# A nanobody against a lactose/cellobiose-specific IIB protein

A histidine, whose ring can both pack and hydrogen-bond, sits beside aliphatic and acidic residues on a helical surface of the target, the phosphotransferase system lactose/cellobiose-specific IIB protein of an Erysipelotrichaceae bacterium. The binder is a 116-residue nanobody (VHH). All structures and binding effects described here come from computation rather than measurement.

Target sequence: MNILLICAAGMTTSILVNNMRKFADPSDKISAYPLVFLSEHIQDCDVILVGPQTSHMFKVIEDEAKALGKGVAMMDPTALAKVDGAVMYQQAKDLYESLPKL

Starting nanobody: EVQLVESGGGLVQAGGSLGLSCSASGLIRYILITGWYRQAPGKQREFVARIDTGDEIEYADTVKGRFTISRDNAKNTVYLQMNSLKPEDTAVYYCSSRTLRGRDYWGQGTLVTVSS

Structure prediction before any mutation:
């Protein structure tokens, strides 16, 4: 599955992505971008996890993602605070598995 | 679709002040960033200021301390307050917005003339 994180750029985001990759399947892609680049990446992802700094736009992101058949949720705040790649990856996987089969 | 209309341009003496408005209509909930650009005769369009949905603001170095960008979400309007105006600020000022869908929208522009 292809996981897109929509969050502020920074060292914490890079560490989180690297930690998630430790639990990822080799075929998985995990990427992170600020919201302004969502339109360039939304078609290529399966699921979107939205960071707290972007939460004011969550409903707009959700509406656009659902229209394209993408999973979307707010990042687990405890997993984000602890930079917990296992929990964050599992959140993405649970979201992906909840999508209608094609 | 987003429509942008600038207003507030005119003639002003050097050292004076002028306020510009950019009124947005249409799919305005999709707007991520709104900014001001300007184009003087015979020059390329240049960035002036921008404000995003999280109220993060950026200014061009040439206008810092003189210009202030602000937003009124209730009126769907972005403002550019221009103080301490100089003849080199003379240009057509354009409002521009980028949406979540990656599209840019532009107003028709408003002329600002600063006389010495």
């Amino acid at each position: 599955m292809n996981i897109l994180l929509i969050c502020a750029a920074g060292m914490t985001t890079s560490i989180l992505v690297n930690n998630m990759r430790k639990f990822a399947d080799p075929s998985d892609k995990i990427s992170a971008y600020p919201l302004v680049f969502l339109s360039e990446h939304i078609q290529d992802c399966d699921v979107i996890l939205v960071g707290p700094q972007t939460s004011h736009m969550f409903k707009v992101i959700e509406d656009e993602a659902k229209a394209l058949g993408k999973g979307v949720a707010m990042m687990d705040p405890t997993a984000l605070a602890k930079v917990d790649g296992a929990v964050m990856y599992q959140q993405a996987k649970d979201l992906y598995e909840s999508l209608p089969k094609l | 679709e987003v429509q942008l209309v600038e207003s507030g341009g005119g003639l002003v003496q050097a050292g004076g002040s002028l306020g510009l408005s950019c009124s947005a209509s249409g799919l305005i909930r999709y707007i991520l960033i709104t900014g001001w650009y300007r184009q003087a005769p015979g020059k390329q369009r240049e960035f002036v200021a921008r404000i995003d949905t999280g109220d993060e603001i950026e200014y061009a170095d040439t206008v810092k301390g003189r210009f202030t960008i602000s937003r009124d979400n209730a009126k769907n309007t972005v403002y550019l307050q221009m103080n301490s105006l100089k003849p080199e600020d003379t240009a057509v000022y354009y409002c521009s917005s980028r949406t979540l869908r990656g599209r840019d929208y532009w107003g028709q522009g408003t002329l600002v003339t600063v006389s010495s």

Numbering runs sequentially along each chain and follows no antibody scheme. In the binder's CDR1, Arg29 forms a salt bridge with target Asp63 and joins Tyr30 against target Val60, while Leu32 rests on target Leu35. In CDR2, Thr53 meets target His56 and Met57. In CDR3, Leu100 lies against target Leu38, Ile61 and Glu64, and Arg101 pairs with that glutamate.

Each round applies one or more swaps to the parent sequence, the best binder design up to that point.

## Round 1: p.Thr53Leu/p.Gly54Ala

Versus the parent sequence, p.Thr53Leu/p.Gly54Ala is predicted to bind far worse. Binder Thr53 hydrogen-bonds to target His56 and packs against it and Met57, while binder Gly54 only grazes His56. The variant cannot be placed reliably on the target. Leucine has no hydroxyl for the hydrogen bond, and alanine restricts backbone shapes open to glycine, so either swap could be responsible. Neither is kept.

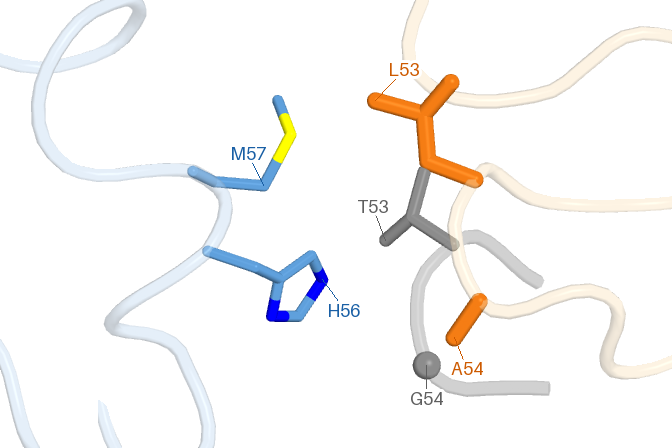
The p.Thr53Leu/p.Gly54Ala swaps beside target His56 and Met57, with old side chains gray, new ones orange and target residues blue. Each close-up shows one of several predicted models, with close polar atoms joined by dashes; the description keeps to bonds found in a majority of the models.

## Round 2: p.Leu32Trp/p.Ile33Asp

The pair p.Leu32Trp/p.Ile33Asp is expected to make a far looser binder than the parent sequence. Binder Leu32 makes a nonpolar contact with target Leu35, whereas binder Ile33 has no steady partner. No dependable complex emerges after the swaps. Tryptophan may be too bulky, or aspartate may bring a charge too near a hydrophobic surface. The parent sequence stands.

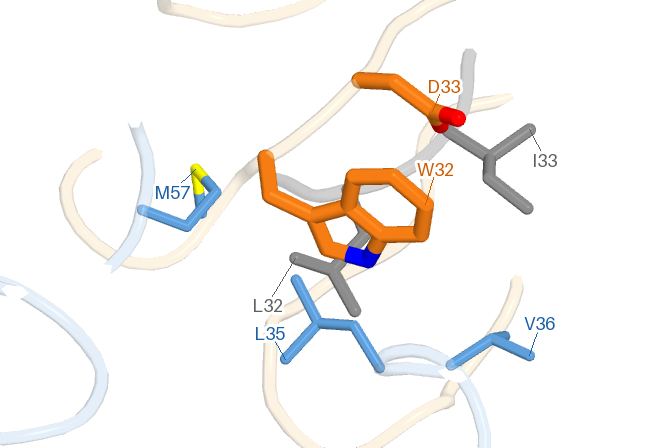
The p.Leu32Trp/p.Ile33Asp swaps with target Leu35, Val36 and Met57.

## Round 3: p.Thr53Leu/p.Gly102Asn

Adding p.Thr53Leu/p.Gly102Asn should, by prediction, make binding far weaker. The binder again gives up the hydroxyl that bonds to target His56, and its Gly102, which brushes target Ser39, acquires a side chain. The binding geometry becomes uncertain, and the pair is dropped. Suspicion falls on Leu53, shared with round 1, although neither round isolates it.

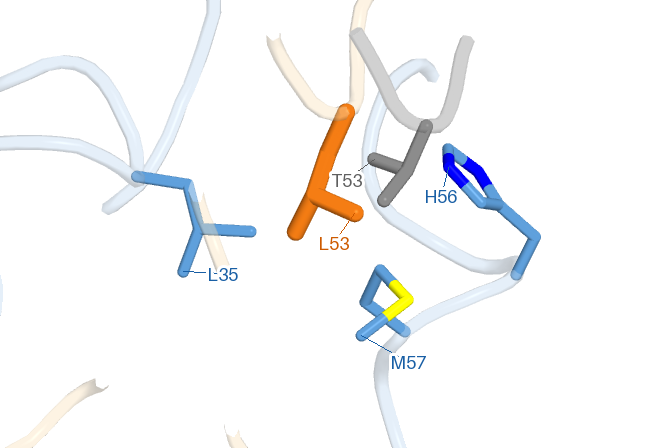
The p.Thr53Leu swap with target Leu35, His56 and Met57.

## Round 4: p.Arg29Tyr/p.Leu100Gln

The change is p.Arg29Tyr/p.Leu100Gln, and the computed hold on the target is far looser. Tyrosine cannot reproduce the salt bridge from binder Arg29 to target Asp63. Glutamine puts a polar amide where binder Leu100 meets target Leu38 and Ile61. Both are plausible costs, but the variant has no trustworthy pose in which to examine them, and it is discarded.

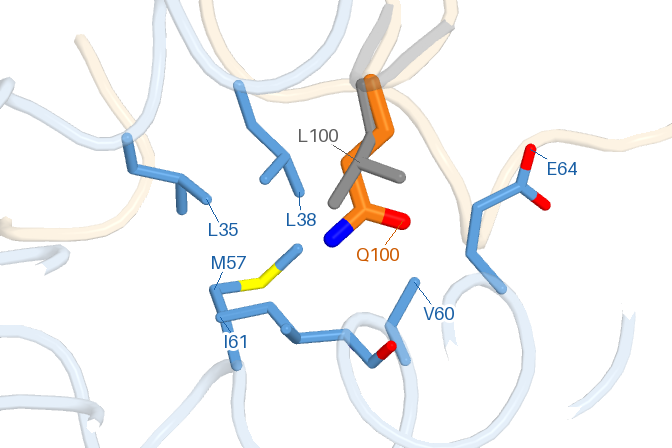
The p.Leu100Gln swap, laid onto the earlier design's pose, with target Leu35, Leu38, Met57, Val60, Ile61 and Glu64.

## Round 5: p.Tyr30Leu/p.Thr53His

Introduced into this binder, p.Tyr30Leu/p.Thr53His is a predicted improvement for binding. Binder His53 still hydrogen-bonds to target His56 and now also bonds to it through its own backbone. It keeps contact with target Met57 and reaches target Leu35. At binder position 30, tyrosine's contact with target Val60 gives way to leucine's with Glu64, while binder Arg101 stops packing against Glu64 but retains its salt bridge.

An imidazole ring offers polar nitrogens and a flat face, which seems to suit a spot where histidine adjoins nonpolar side chains. The gain belongs to the pair, however, and both swaps enter the parent sequence.

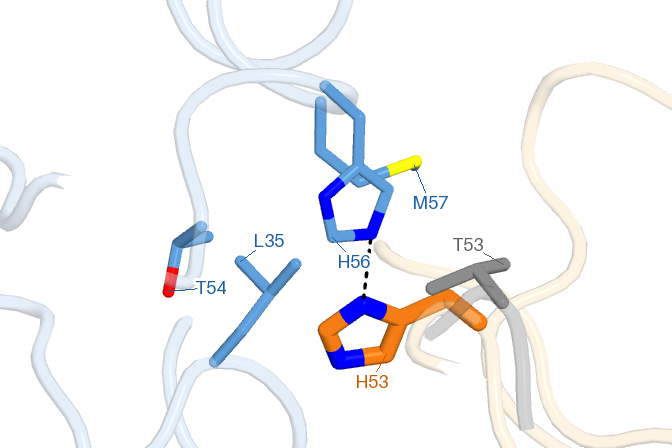
The p.Thr53His swap with target Leu35, Thr54, His56 and Met57.

## Round 6: p.His53Leu

For p.His53Leu, the prediction is greatly reduced binding. The hydrogen bonding of binder His53 to target His56, and its packing against Leu35 and Met57, are replaced by no well-defined arrangement. Leucine is tested alone here, and the result suggests that hydrophobic bulk is insufficient at this position. Histidine stays.

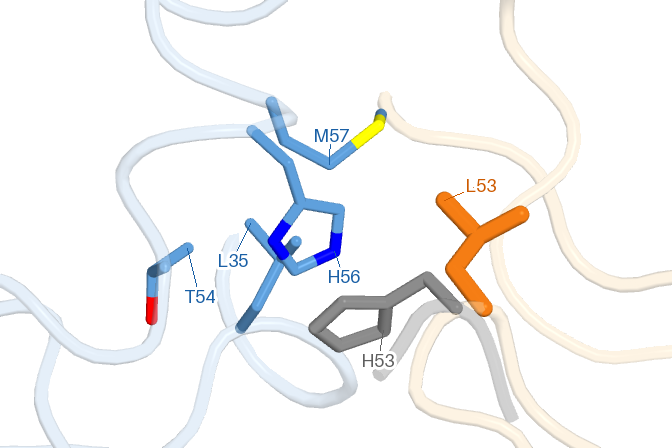
The p.His53Leu swap with target Leu35, Thr54, His56 and Met57.

## Round 7: p.His53Pro

Compared with the parent sequence, p.His53Pro binds far worse in the model. Proline merely skims target His56, losing histidine's hydrogen bonds and its contacts with target Leu35 and Met57. It has neither a polar side chain nor a backbone NH to donate, and its ring may also distort CDR2. The swap is set aside.

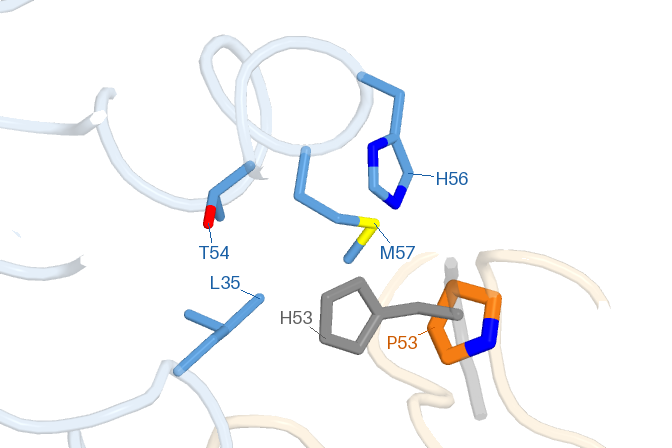
The p.His53Pro swap with target Leu35, Thr54, His56 and Met57.

## Round 8: p.Ile33Trp

The swap p.Ile33Trp is predicted to give a much looser binder than the parent sequence. Binder Ile33 now lies just within reach of target Val36, but enlarging it yields no convincing complex. A light contact need not mean spare room, and the indole may crowd the target or the binder's own loops. Isoleucine remains.

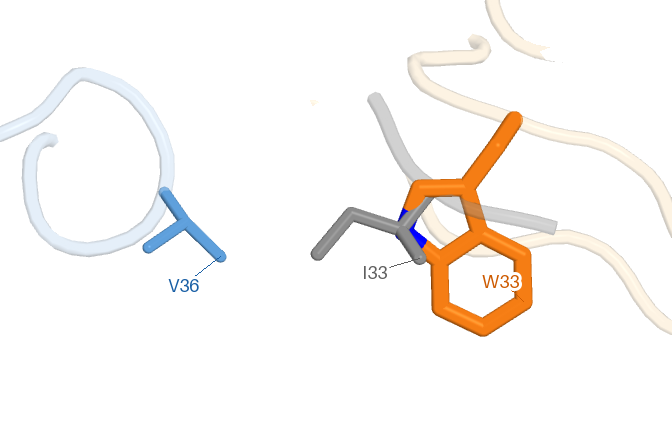
The p.Ile33Trp swap with target Val36.

## Round 9: p.Ile33Trp/p.Gly102Ser

Adding p.Ile33Trp/p.Gly102Ser is expected to make binding far weaker. Binder Ile33 and Gly102 lightly touch target Val36 and Ser39, respectively, and the variant's placement is unresolved. Serine could in principle hydrogen-bond to Ser39, but it does not rescue the tryptophan, and its own effect is unknown. Neither swap goes forward.

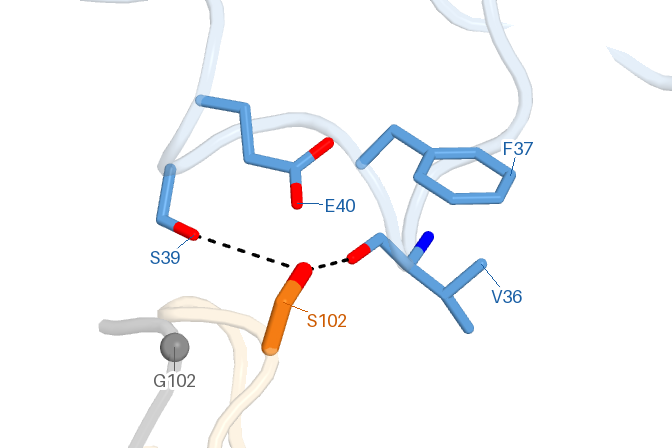
The p.Gly102Ser swap with target Val36, Phe37, Ser39 and Glu40.

## Round 10: p.Leu100Ser

With p.Leu100Ser, the binder's modelled hold is far looser. Serine hydrogen-bonds to target Glu64, and binder Leu30 gains contact with target Val60, but the packing of Leu100 against target Leu38, Ile61 and Glu64 disappears. A hydrogen bond that competes with water probably cannot repay the lost nonpolar burial. Leucine is retained.

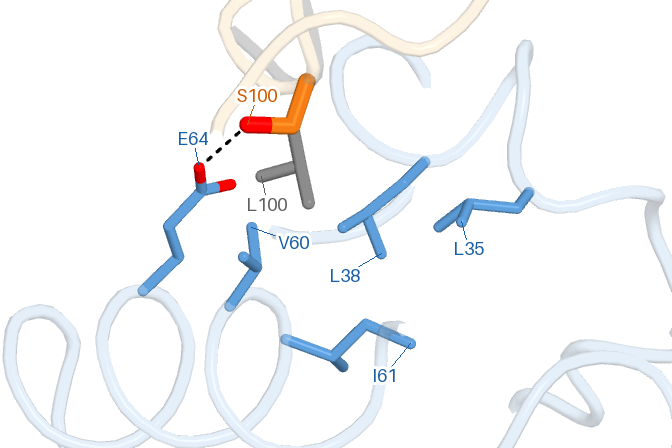
The p.Leu100Ser swap with target Leu35, Leu38, Val60, Ile61 and Glu64.

## Round 11: p.Leu100Tyr

In this binder, p.Leu100Tyr is a large predicted setback. Leucine fits against target Leu38, Ile61 and Glu64, whereas the tyrosine variant finds no settled position. Its long, rigid ring may match this patch poorly. Together with the serine result, this points to a need for a medium-sized aliphatic side chain, and the parent sequence is unchanged.

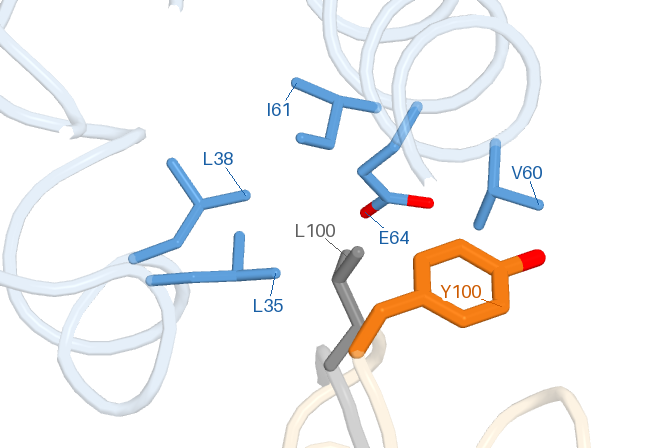
The p.Leu100Tyr swap with target Leu35, Leu38, Val60, Ile61 and Glu64.

## Round 12: p.Arg101Lys

The predicted call on p.Arg101Lys is that it sharply reduces binding. Lysine forms a salt bridge with target Glu64 just as arginine does, so the contacts do not explain the loss. Arginine's longer reach and broad guanidinium group may matter, but that is conjecture. Arginine stays.

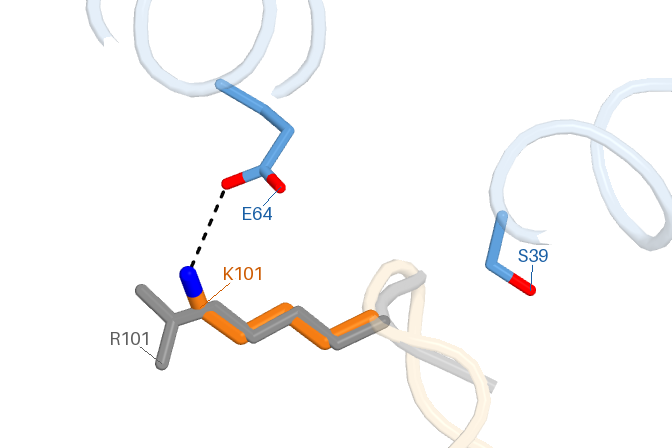
The p.Arg101Lys swap with target Ser39 and Glu64.

## Round 13: p.Leu100Phe/p.Arg101Thr

Against the parent sequence, p.Leu100Phe/p.Arg101Thr is computed to bind far worse. An aromatic ring again replaces the leucine facing target Leu38 and Ile61, and threonine removes the charge paired with target Glu64. No reliable bound structure results. Earlier rounds make both swaps suspect, and both are left behind.

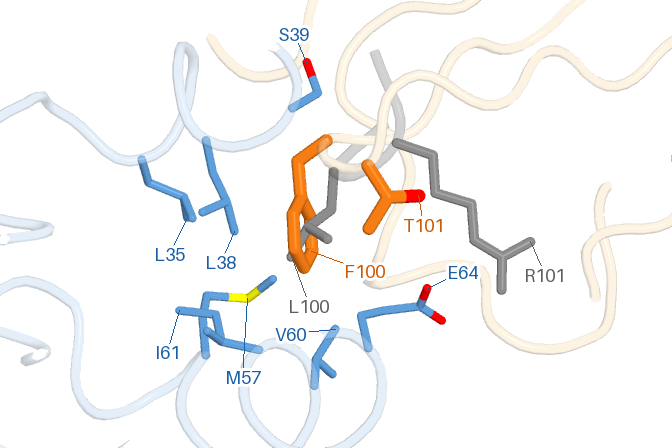
The p.Leu100Phe/p.Arg101Thr swaps with target Leu35, Leu38, Ser39, Met57, Val60, Ile61 and Glu64.

## Round 14: p.Leu30Arg/p.Gly54Ala

The pair p.Leu30Arg/p.Gly54Ala is expected to leave the binder far looser than the parent sequence. Binder Leu30 leans on target Glu64, so arginine might seem a natural partner, yet the variant has no credible pose to show a salt bridge. Arginine could be unfavorable near binder Arg29 and Arg101. Alternatively, alanine beside target His56 may be the problem, as it may be in round 1. The pair is not adopted.

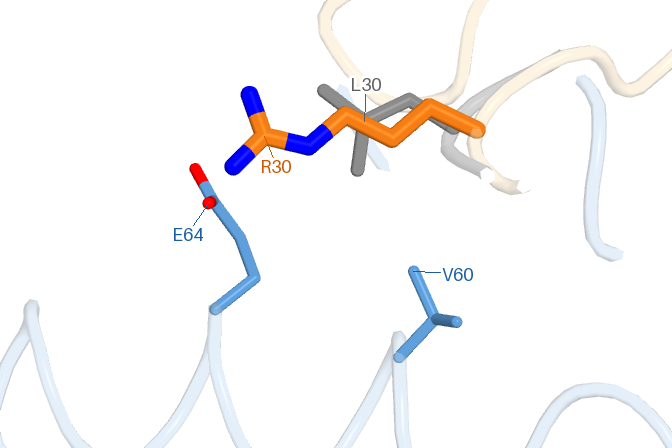
The p.Leu30Arg swap with target Val60 and Glu64.

## Round 15: p.His53Asn/p.Gly54Gln

Adding p.His53Asn/p.Gly54Gln should make predicted binding much weaker. Binder Asn53 keeps a hydrogen bond to target His56, binder Gln54 packs against the same residue, and binder Leu100 gains contact with target Leu35. Gone are the backbone hydrogen bond of His53 and its packing against target Leu35 and Met57. Polarity alone may therefore be insufficient at position 53, although losing the glycine could also contribute. The parent sequence stands.

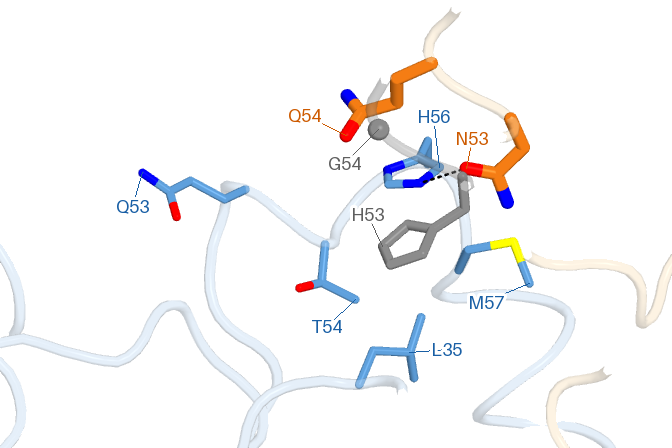
The p.His53Asn/p.Gly54Gln swaps with target Leu35, Gln53, Thr54, His56 and Met57.

## Round 16: p.Arg98Tyr

The change is p.Arg98Tyr, and the computed hold on the target is tighter. Binder Arg98 makes only glancing contact with target Val36. Tyrosine packs against that valine and hydrogen-bonds to its backbone. A ring tipped with a hydroxyl probably suits this nonpolar side chain and its polar main chain better than a charged group does. The swap is kept.

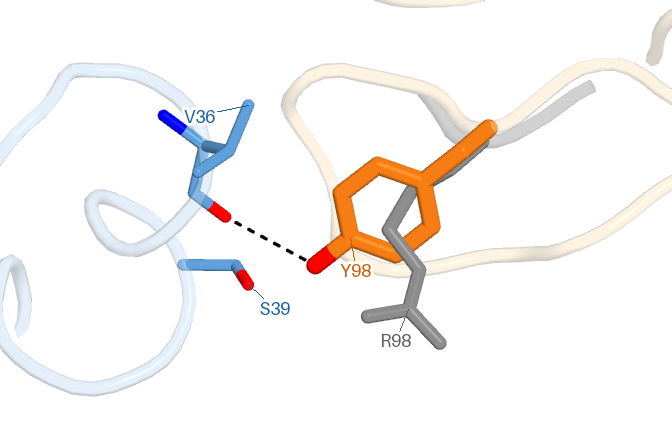
The p.Arg98Tyr swap with target Val36 and Ser39.

## The resulting design: p.Tyr30Leu/p.Thr53His/p.Arg98Tyr

The best design overall carries p.Tyr30Leu/p.Thr53His/p.Arg98Tyr. It is predicted to bind far better than the starting nanobody, with moderate confidence in the modelled interface.

Final nanobody: EVQLVESGGGLVQAGGSLGLSCSASGLIRLILITGWYRQAPGKQREFVARIDHGDEIEYADTVKGRFTISRDNAKNTVYLQMNSLKPEDTAVYYCSSYTLRGRDYWGQGTLVTVSS

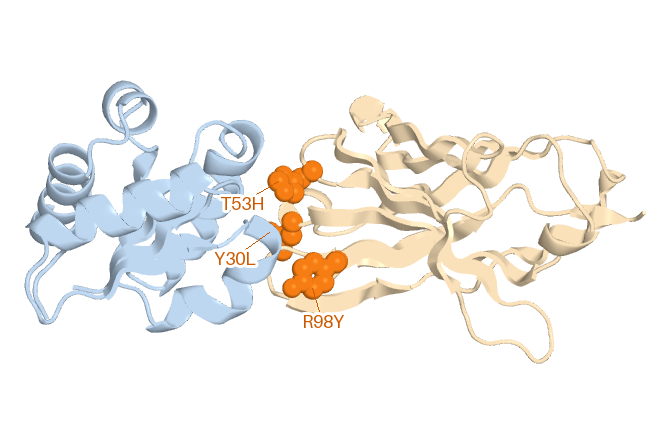
The whole final complex, with the target pale blue, the binder pale orange and side chains that differ from the start as orange spheres.

## What this target wants from a binder

The predictions favor side chains that combine packing with hydrogen bonding: binder His53 against target Leu35, His56 and Met57, and binder Tyr98 against target Val36. They favor aliphatic residues of moderate size across the nonpolar surface. In the final model, binder Leu100 covers target Leu35, Leu38 and Glu64, binder Leu32 meets target Leu35 and Val36, and binder Ile33 adjoins that valine.

At the acidic edge, the favored design pairs binder Arg29 with target Asp63 and binder Arg101 with target Glu64, with binder Leu30 packed alongside. Of these binder positions, only 101 is tested alone, and lysine is no substitute there.

The predictions argue against leucine or proline at binder position 53, tryptophan at 33, and serine or tyrosine at 100. Keeping binder Gly54 and Gly102 is prudent, although that evidence comes only from paired swaps. A new contact appears most useful where it leaves the existing packing largely intact.